Reviewing a nanobody against a glutaredoxin family protein

A cysteine is the landmark of this site: it belongs to a pair separated by two residues, the motif that typically forms the redox centre of glutaredoxins. The target is a glutaredoxin family protein from Gammaproteobacteria, possibly one domain of a longer chain. All structures and outcomes below were computed by a structure prediction model; no binding was measured.

Target sequence: MTRRLTVYVRSGCHLCDDMLQALAEWRSQRAFELDVVDILGKPELESAWGTKIPVLAAEGREICHYYLDPLALEQYIGSA

Starting nanobody (VHH): EVQLVESGGGLVQAGGSLRLSCVASGITIEDSALAWYRQPPGNERDWVATIFKDLISYADSVKGRFTVSRDNAKNTLYLQMNSLEPEDTATYYCWDLNGAIWGQGTLVTVSS

Both chains are numbered sequentially from their first residue, so the nanobody numbers do not follow an antibody scheme. The cysteines are target C13 and C16. In the starting model, binder CDR2 covered this region: L55 packed against target V9, S11, C16, D17 and L20, F52 lay on V9, V36 and D38, and K53 formed a salt bridge with D38. Framework residues Y37 and W47 reached the helix around A24, while CDR3 lay near R27 and V36. Each mutant below carried one edit to the running best, which at first was the starting design.

1. The first edit was T50->N, in CDR2. T50 sat near target L20 and A24 without firm contact with either. The mutant was predicted to bind about as well as the running best, which was kept. N50 gained a side-chain H-bond to the backbone of L20, and the backbone of binder L97 bonded to R27. An amide can form such a bond, but the added contacts brought no predicted gain.

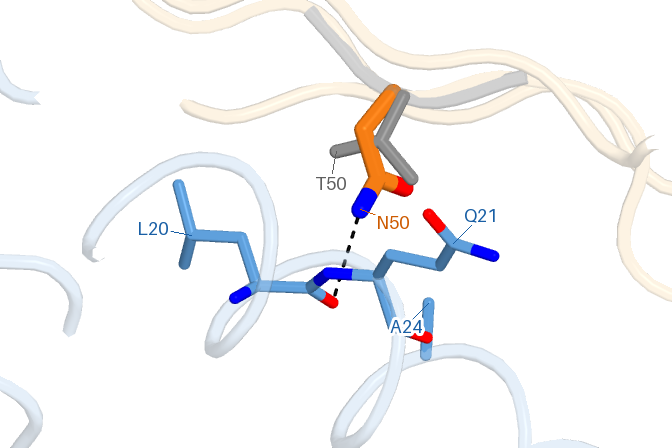
Close-up of T50->N with target L20, Q21 and A24; the old side chain is gray, the new one orange and the target's residues blue. In every panel, a dashed line is a polar contact in that particular model; only those that persist from model to model count as bonds in the text.

2. S57->H changed another CDR2 residue, one that lay close to target D17 and Q21 but made little contact. This edit was predicted to be severely damaging, and T50 and S57 both stayed. The model gave no reliable placement for the mutant, so there were no new contacts to interpret. Histidine is much larger than serine, and crowding is one possible reason.

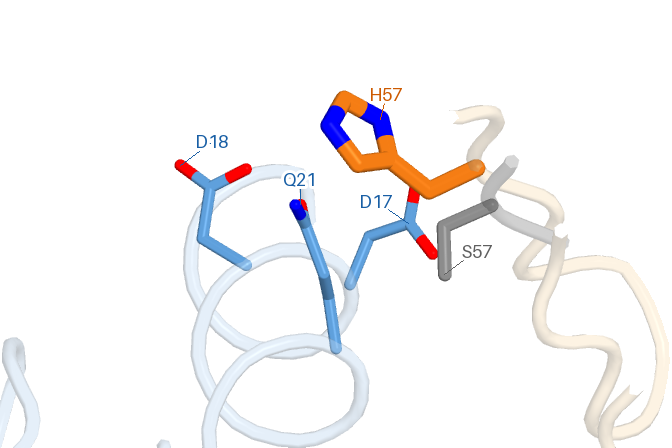
Close-up of S57->H with target D17, D18 and Q21.

3. D54->L replaced an acid in CDR2. D54 packed on target S11, and its side chain made an H-bond to the backbone of G12. The mutant was expected to be a far weaker binder, and D54 was retained. Its placement was too uncertain to read contacts from, but leucine's side chain cannot form H-bonds, which probably contributed.

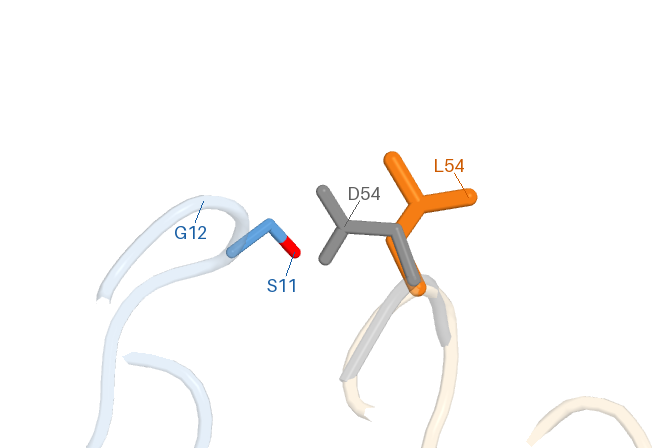
Close-up of D54->L with target S11 and G12.

4. W95->Q moved to CDR3, where W95 packed on target R27. This mutant was predicted to bind better and became the running best. Q95 still packed on R27 and added an H-bond to it; the backbone of L97 also bonded to R27. The likely reason is that glutamine's polar amide suits a charged arginine at least as well as an aromatic ring does here.

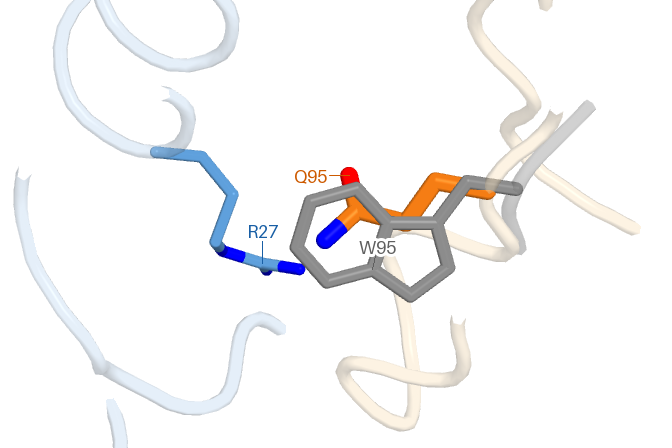
Close-up of W95->Q with target R27.

5. D96->Y altered the neighbouring CDR3 residue, an acid close to target R27 but not firmly touching it. The edit underperformed in silico, so D96 stayed in the running best. Y96 came no closer to R27, and L97 lost its packing on A24. Removing a negative charge from beside an arginine may have cost some favorable attraction.

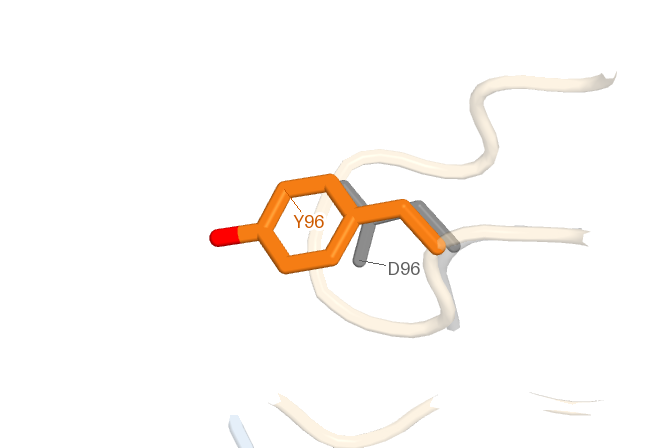
Close-up of D96->Y, with no target residue close enough to be drawn.

6. F52->L trimmed a CDR2 aromatic that packed on target V9, V36 and D38. A large predicted loss followed, and the running best kept F52. No dependable pose emerged for the mutant. Leucine is hydrophobic too, so the smaller side chain and the missing aromatic ring are the likelier causes.

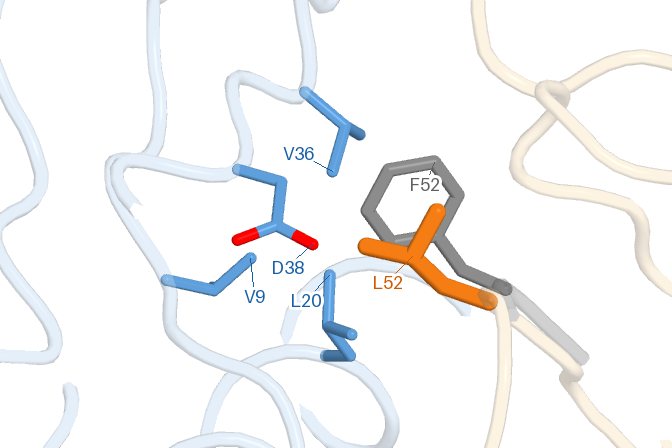
Close-up of F52->L with target V9, L20, V36 and D38.

7. A100->E placed an acid near the end of CDR3, where A100 had only light contact with target R27 and F32. The edit was predicted to be tolerated, with no clear change, and was not carried forward. E100 made an H-bond to T2 but brought its negative charge close to that of E33; elsewhere, the backbone of G99 bonded to R27. The new H-bond and the like-charge repulsion may have offset each other.

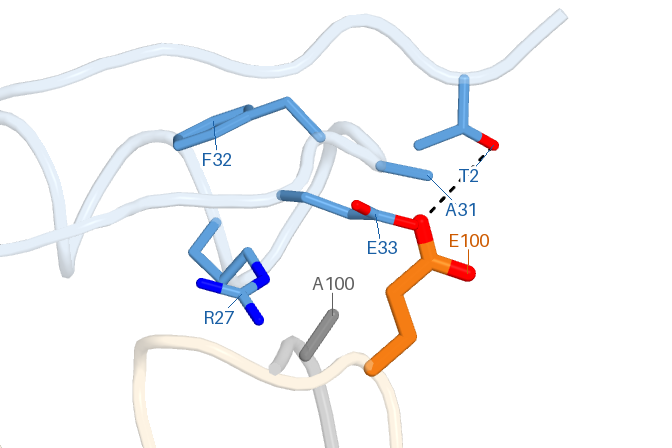
Close-up of A100->E with target T2, R27, A31, F32 and E33.

8. D54->Y returned to the acid that packed on target S11 and bonded to the backbone of G12. The mutant was predicted to bind far worse, leaving the running best unchanged. Y54 made only slight contact with S11, and the G12 bond was gone. N98 gained an H-bond to R4, but Q95 lost its packing on R27 and L97 its packing on A24. Tyrosine is polar at its tip, yet it is bulkier than aspartate and uncharged, and it did not replace the lost contacts.

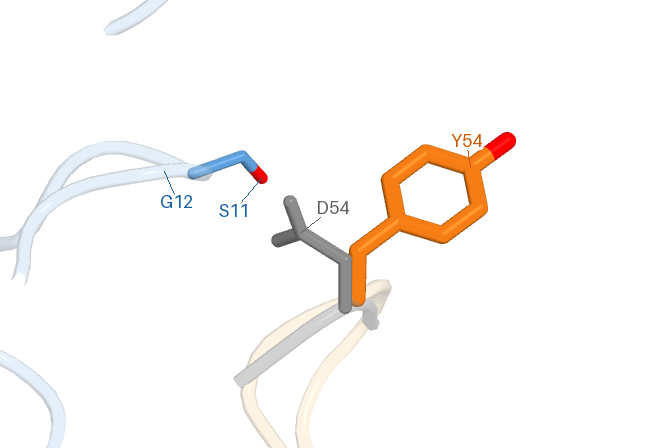
Close-up of D54->Y with target S11 and G12.

9. L97->I was a subtle edit in CDR3. L97 packed on target A24 and R27, and its backbone bonded to R27. The predicted loss was large, and L97 was kept. I97 packed on L34 instead. D54 gained an H-bond to S11 and N98 packed on D35, but framework Y37 lost its H-bond to the backbone of A24 and its packing on A24 and S28. Isoleucine is as hydrophobic as leucine but branched differently, so shape probably mattered more than polarity.

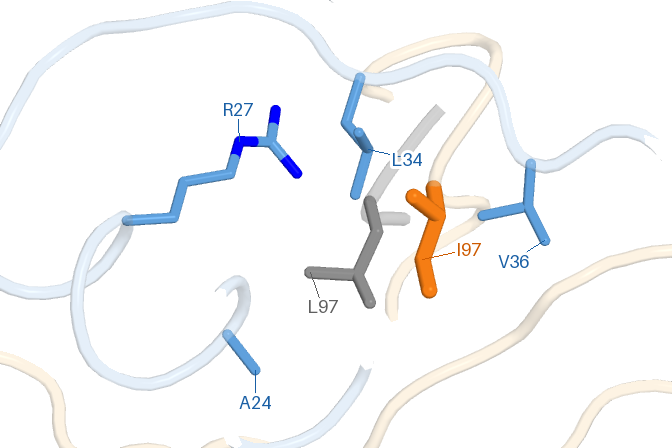
Close-up of L97->I with target A24, R27, L34 and V36.

10. D54->W tested a large aromatic in place of the acid contacting target S11 and the backbone of G12. The edit was predicted to be damaging, and the running best stood. W54 packed on R10, S11 and D38, and L97 reached L34. Against that, the G12 bond disappeared, L55 lost L20, Q95 lost its packing on R27, and L97 lost A24. The extra surface apparently did not make up for the lost polar contact and the changes around it.

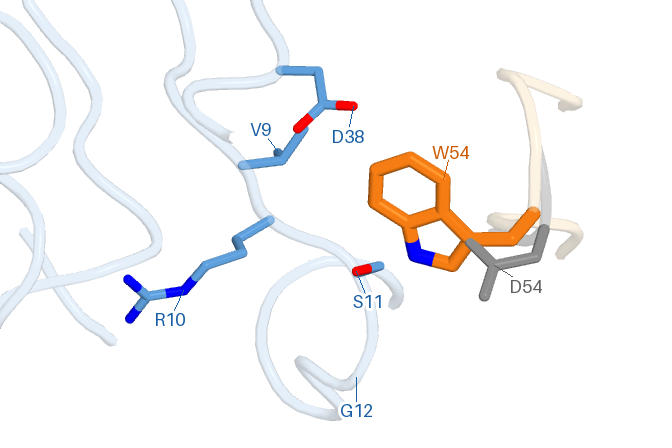
Close-up of D54->W with target V9, R10, S11, G12 and D38.

11. L97->W enlarged the CDR3 residue that packed on target A24 and R27. This mutant was expected to be a weaker binder, so leucine remained. W97 touched more of the target, packing on L20, L23, A24, R27 and L34, and kept its backbone H-bond to R27. The contacts therefore do not explain the loss; strain from fitting a larger side chain is only a possibility.

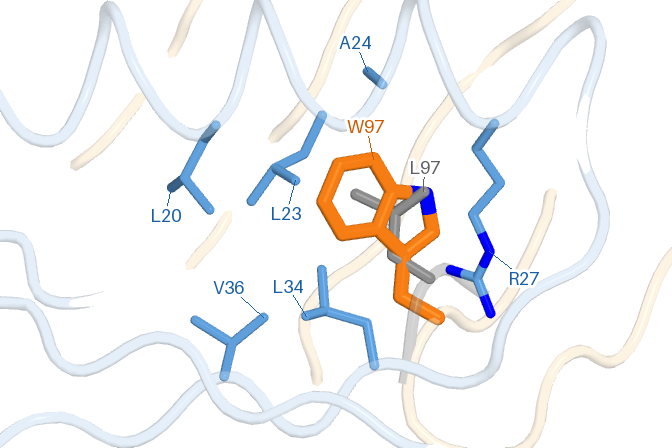
Close-up of L97->W with target L20, L23, A24, R27, L34 and V36.

12. F52->A cut the CDR2 aromatic, which packed on target V9, V36 and D38, back to a methyl group. The mutant was predicted to bind far worse and was set aside. Again the model offered no trustworthy pose. Loss of hydrophobic bulk is the simplest explanation, and it agrees with the result for F52->L.

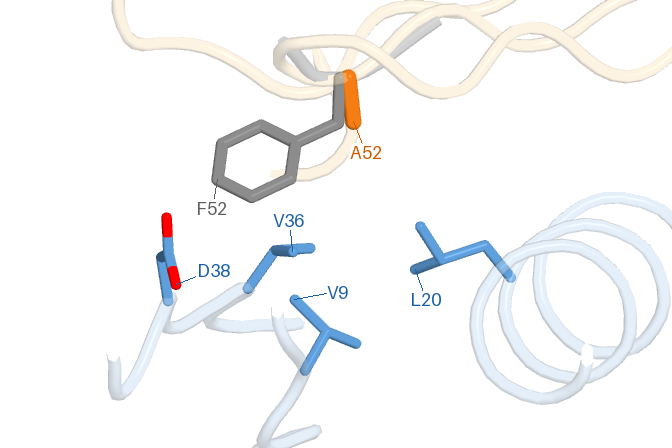
Close-up of F52->A, with the mutant laid onto the earlier design's pose, and target V9, L20, V36 and D38.

13. G99->Y added a large side chain in CDR3 where G99 had no steady contact with the target. The edit brought a large predicted gain and joined the running best. The backbone of Y99 bonded to R27, L97 packed on L34, and N98 made an H-bond to R4, while Q95 lost its packing on R27 and L97 its packing on A24. No contact from the tyrosine ring itself was seen, so the gain may have come through the rearranged loop; the reason remains unclear.

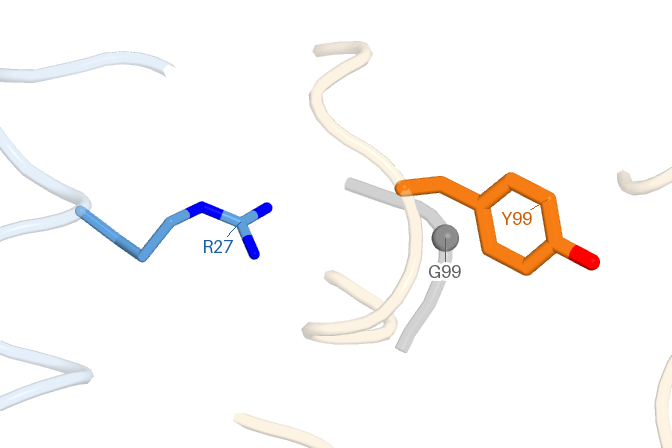
Close-up of G99->Y with target R27.

14. N98->S shortened a polar CDR3 residue. N98 made H-bonds to target R4 and D35, and its backbone paired with that of L34. In silico the mutant matched the running best, and N98 was kept. S98 held the backbone pairing with L34 and the bond to D35, bonded to R4 through its backbone, and added a side-chain H-bond to the backbone of L34; L97 lost its packing on R27. Both residues are small and polar, which probably explains the tolerance.

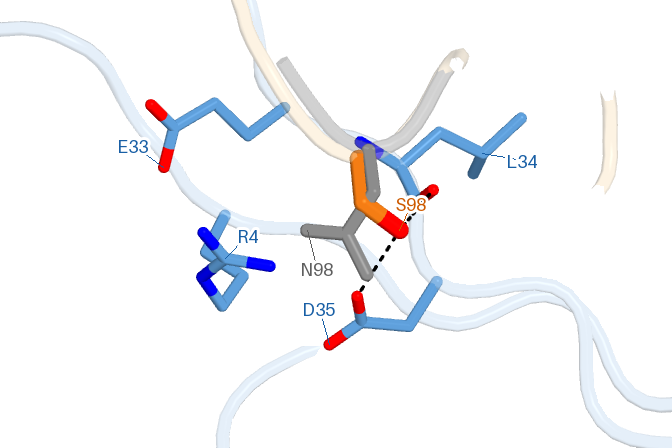
Close-up of N98->S with target R4, E33, L34 and D35.

15. A100->T returned to the end of CDR3, where A100 lay loosely near target T2, R27, A31, F32 and E33. The edit was predicted to be advantageous and was carried forward. T100 packed on A31, F32 and E33, although L55 lost its contact with S11. Threonine is slightly larger than alanine and uncharged, so it could fill more space without the like charge that glutamate had brought near E33.

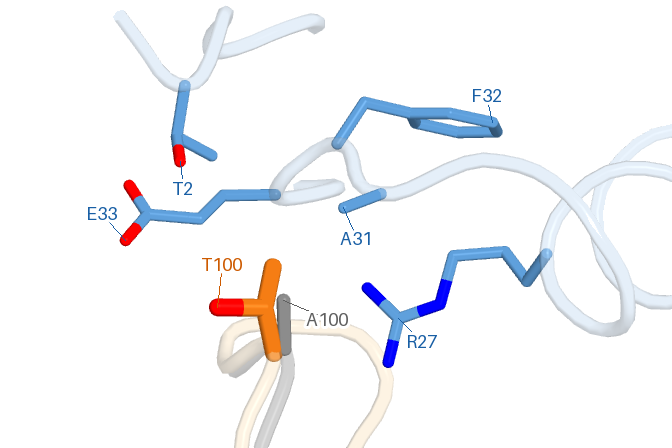
Close-up of A100->T with target T2, R27, A31, F32 and E33.

16. N98->P changed the residue that bonded to target R4 through both backbone and side chain and paired with the backbone of L34. The mutant fell far behind the running best in predicted binding, and asparagine stayed. The nanobody settled in a different pose, with P98 packed on H14 and D17. Proline has no polar side chain and a restricted backbone with less capacity for H-bonds, which probably disrupted this pairing.

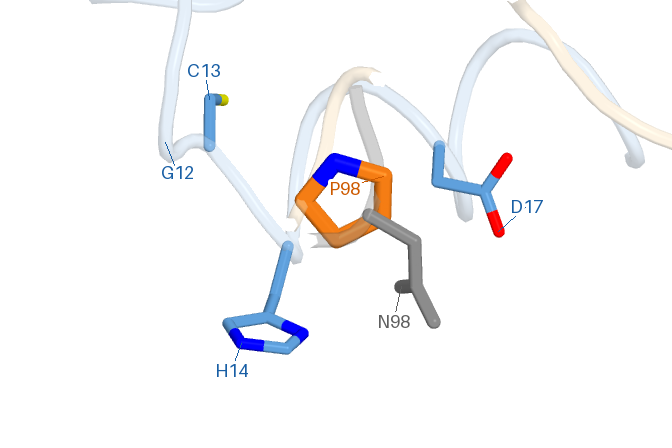
Close-up of N98->P, with the old binder laid onto the new pose, and target G12, C13, H14 and D17.

17. D54->E lengthened the CDR2 acid that packed on target S11 and bonded to the backbone of G12. Predicted binding was essentially unchanged, and D54 was retained. E54 packed on S11 and made an H-bond to it, but the G12 bond was absent. Keeping an acid that can form H-bonds here was probably what made the edit tolerable.

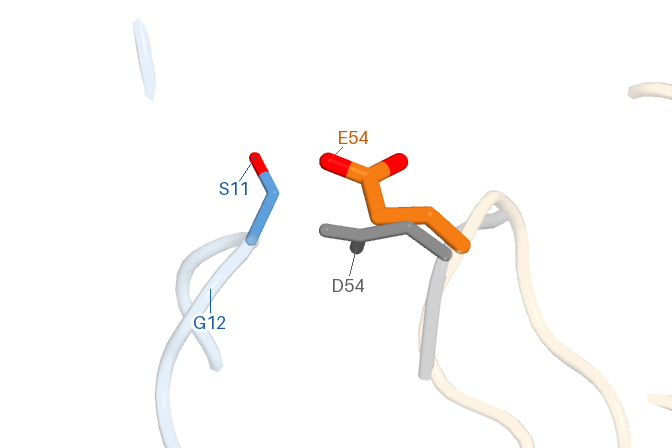
Close-up of D54->E with target S11 and G12.

The overall best was the running best after A100->T. It carried W95->Q/G99->Y/A100->T and was predicted to bind far better than the starting design.

Best design: EVQLVESGGGLVQAGGSLRLSCVASGITIEDSALAWYRQPPGNERDWVATIFKDLISYADSVKGRFTVSRDNAKNTLYLQMNSLEPEDTATYYCQDLNYTIWGQGTLVTVSS

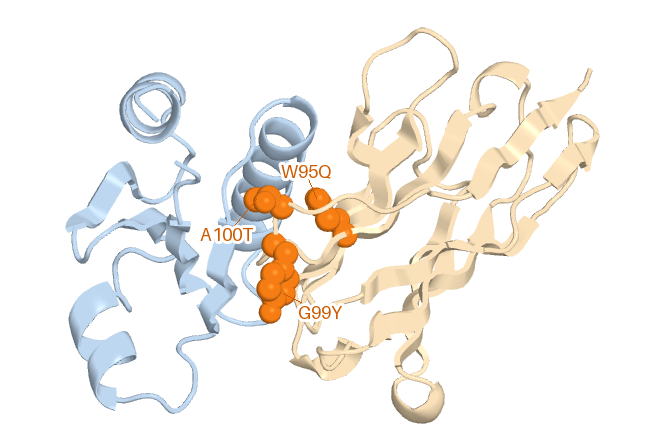
The whole final complex, with the target pale blue, the binder pale orange and the side chains that differ from the start shown as orange spheres.

What this target wants from a binder, as far as the predictions go, is a hydrophobic CDR2 anchor with an acid beside it, and a CDR3 that runs along R27 and L34. At binder position 52 they favored phenylalanine against V9 and V36; leucine and alanine both fell far short. At 54 they favored a short acid facing S11 and G12: glutamate was tolerated, while leucine, tyrosine and tryptophan all lost. At 57, serine was preferred to histidine, and at 50 threonine and asparagine were equivalent.

In CDR3, the predictions favored glutamine over tryptophan at 95 and aspartate over tyrosine at 96, both near the positive charge of R27. Leucine was best of the three residues tried at 97, where neither a change of branching nor added bulk helped. Position 98 accepted small polar residues that bond near R4 and L34, but not proline. Tyrosine at 99 gave the largest gain, though its cause is uncertain, and threonine at 100 improved on alanine where glutamate, tried before the change at 99, did not.

Y37, W47, K53, L55 and I56 also contributed contacts in the final model but were never varied, so their importance is untested. The predictions advise against trimming F52, replacing the acid at 54 with a bulky or greasy residue, putting proline at 98, or judging an edit by its number of contacts alone.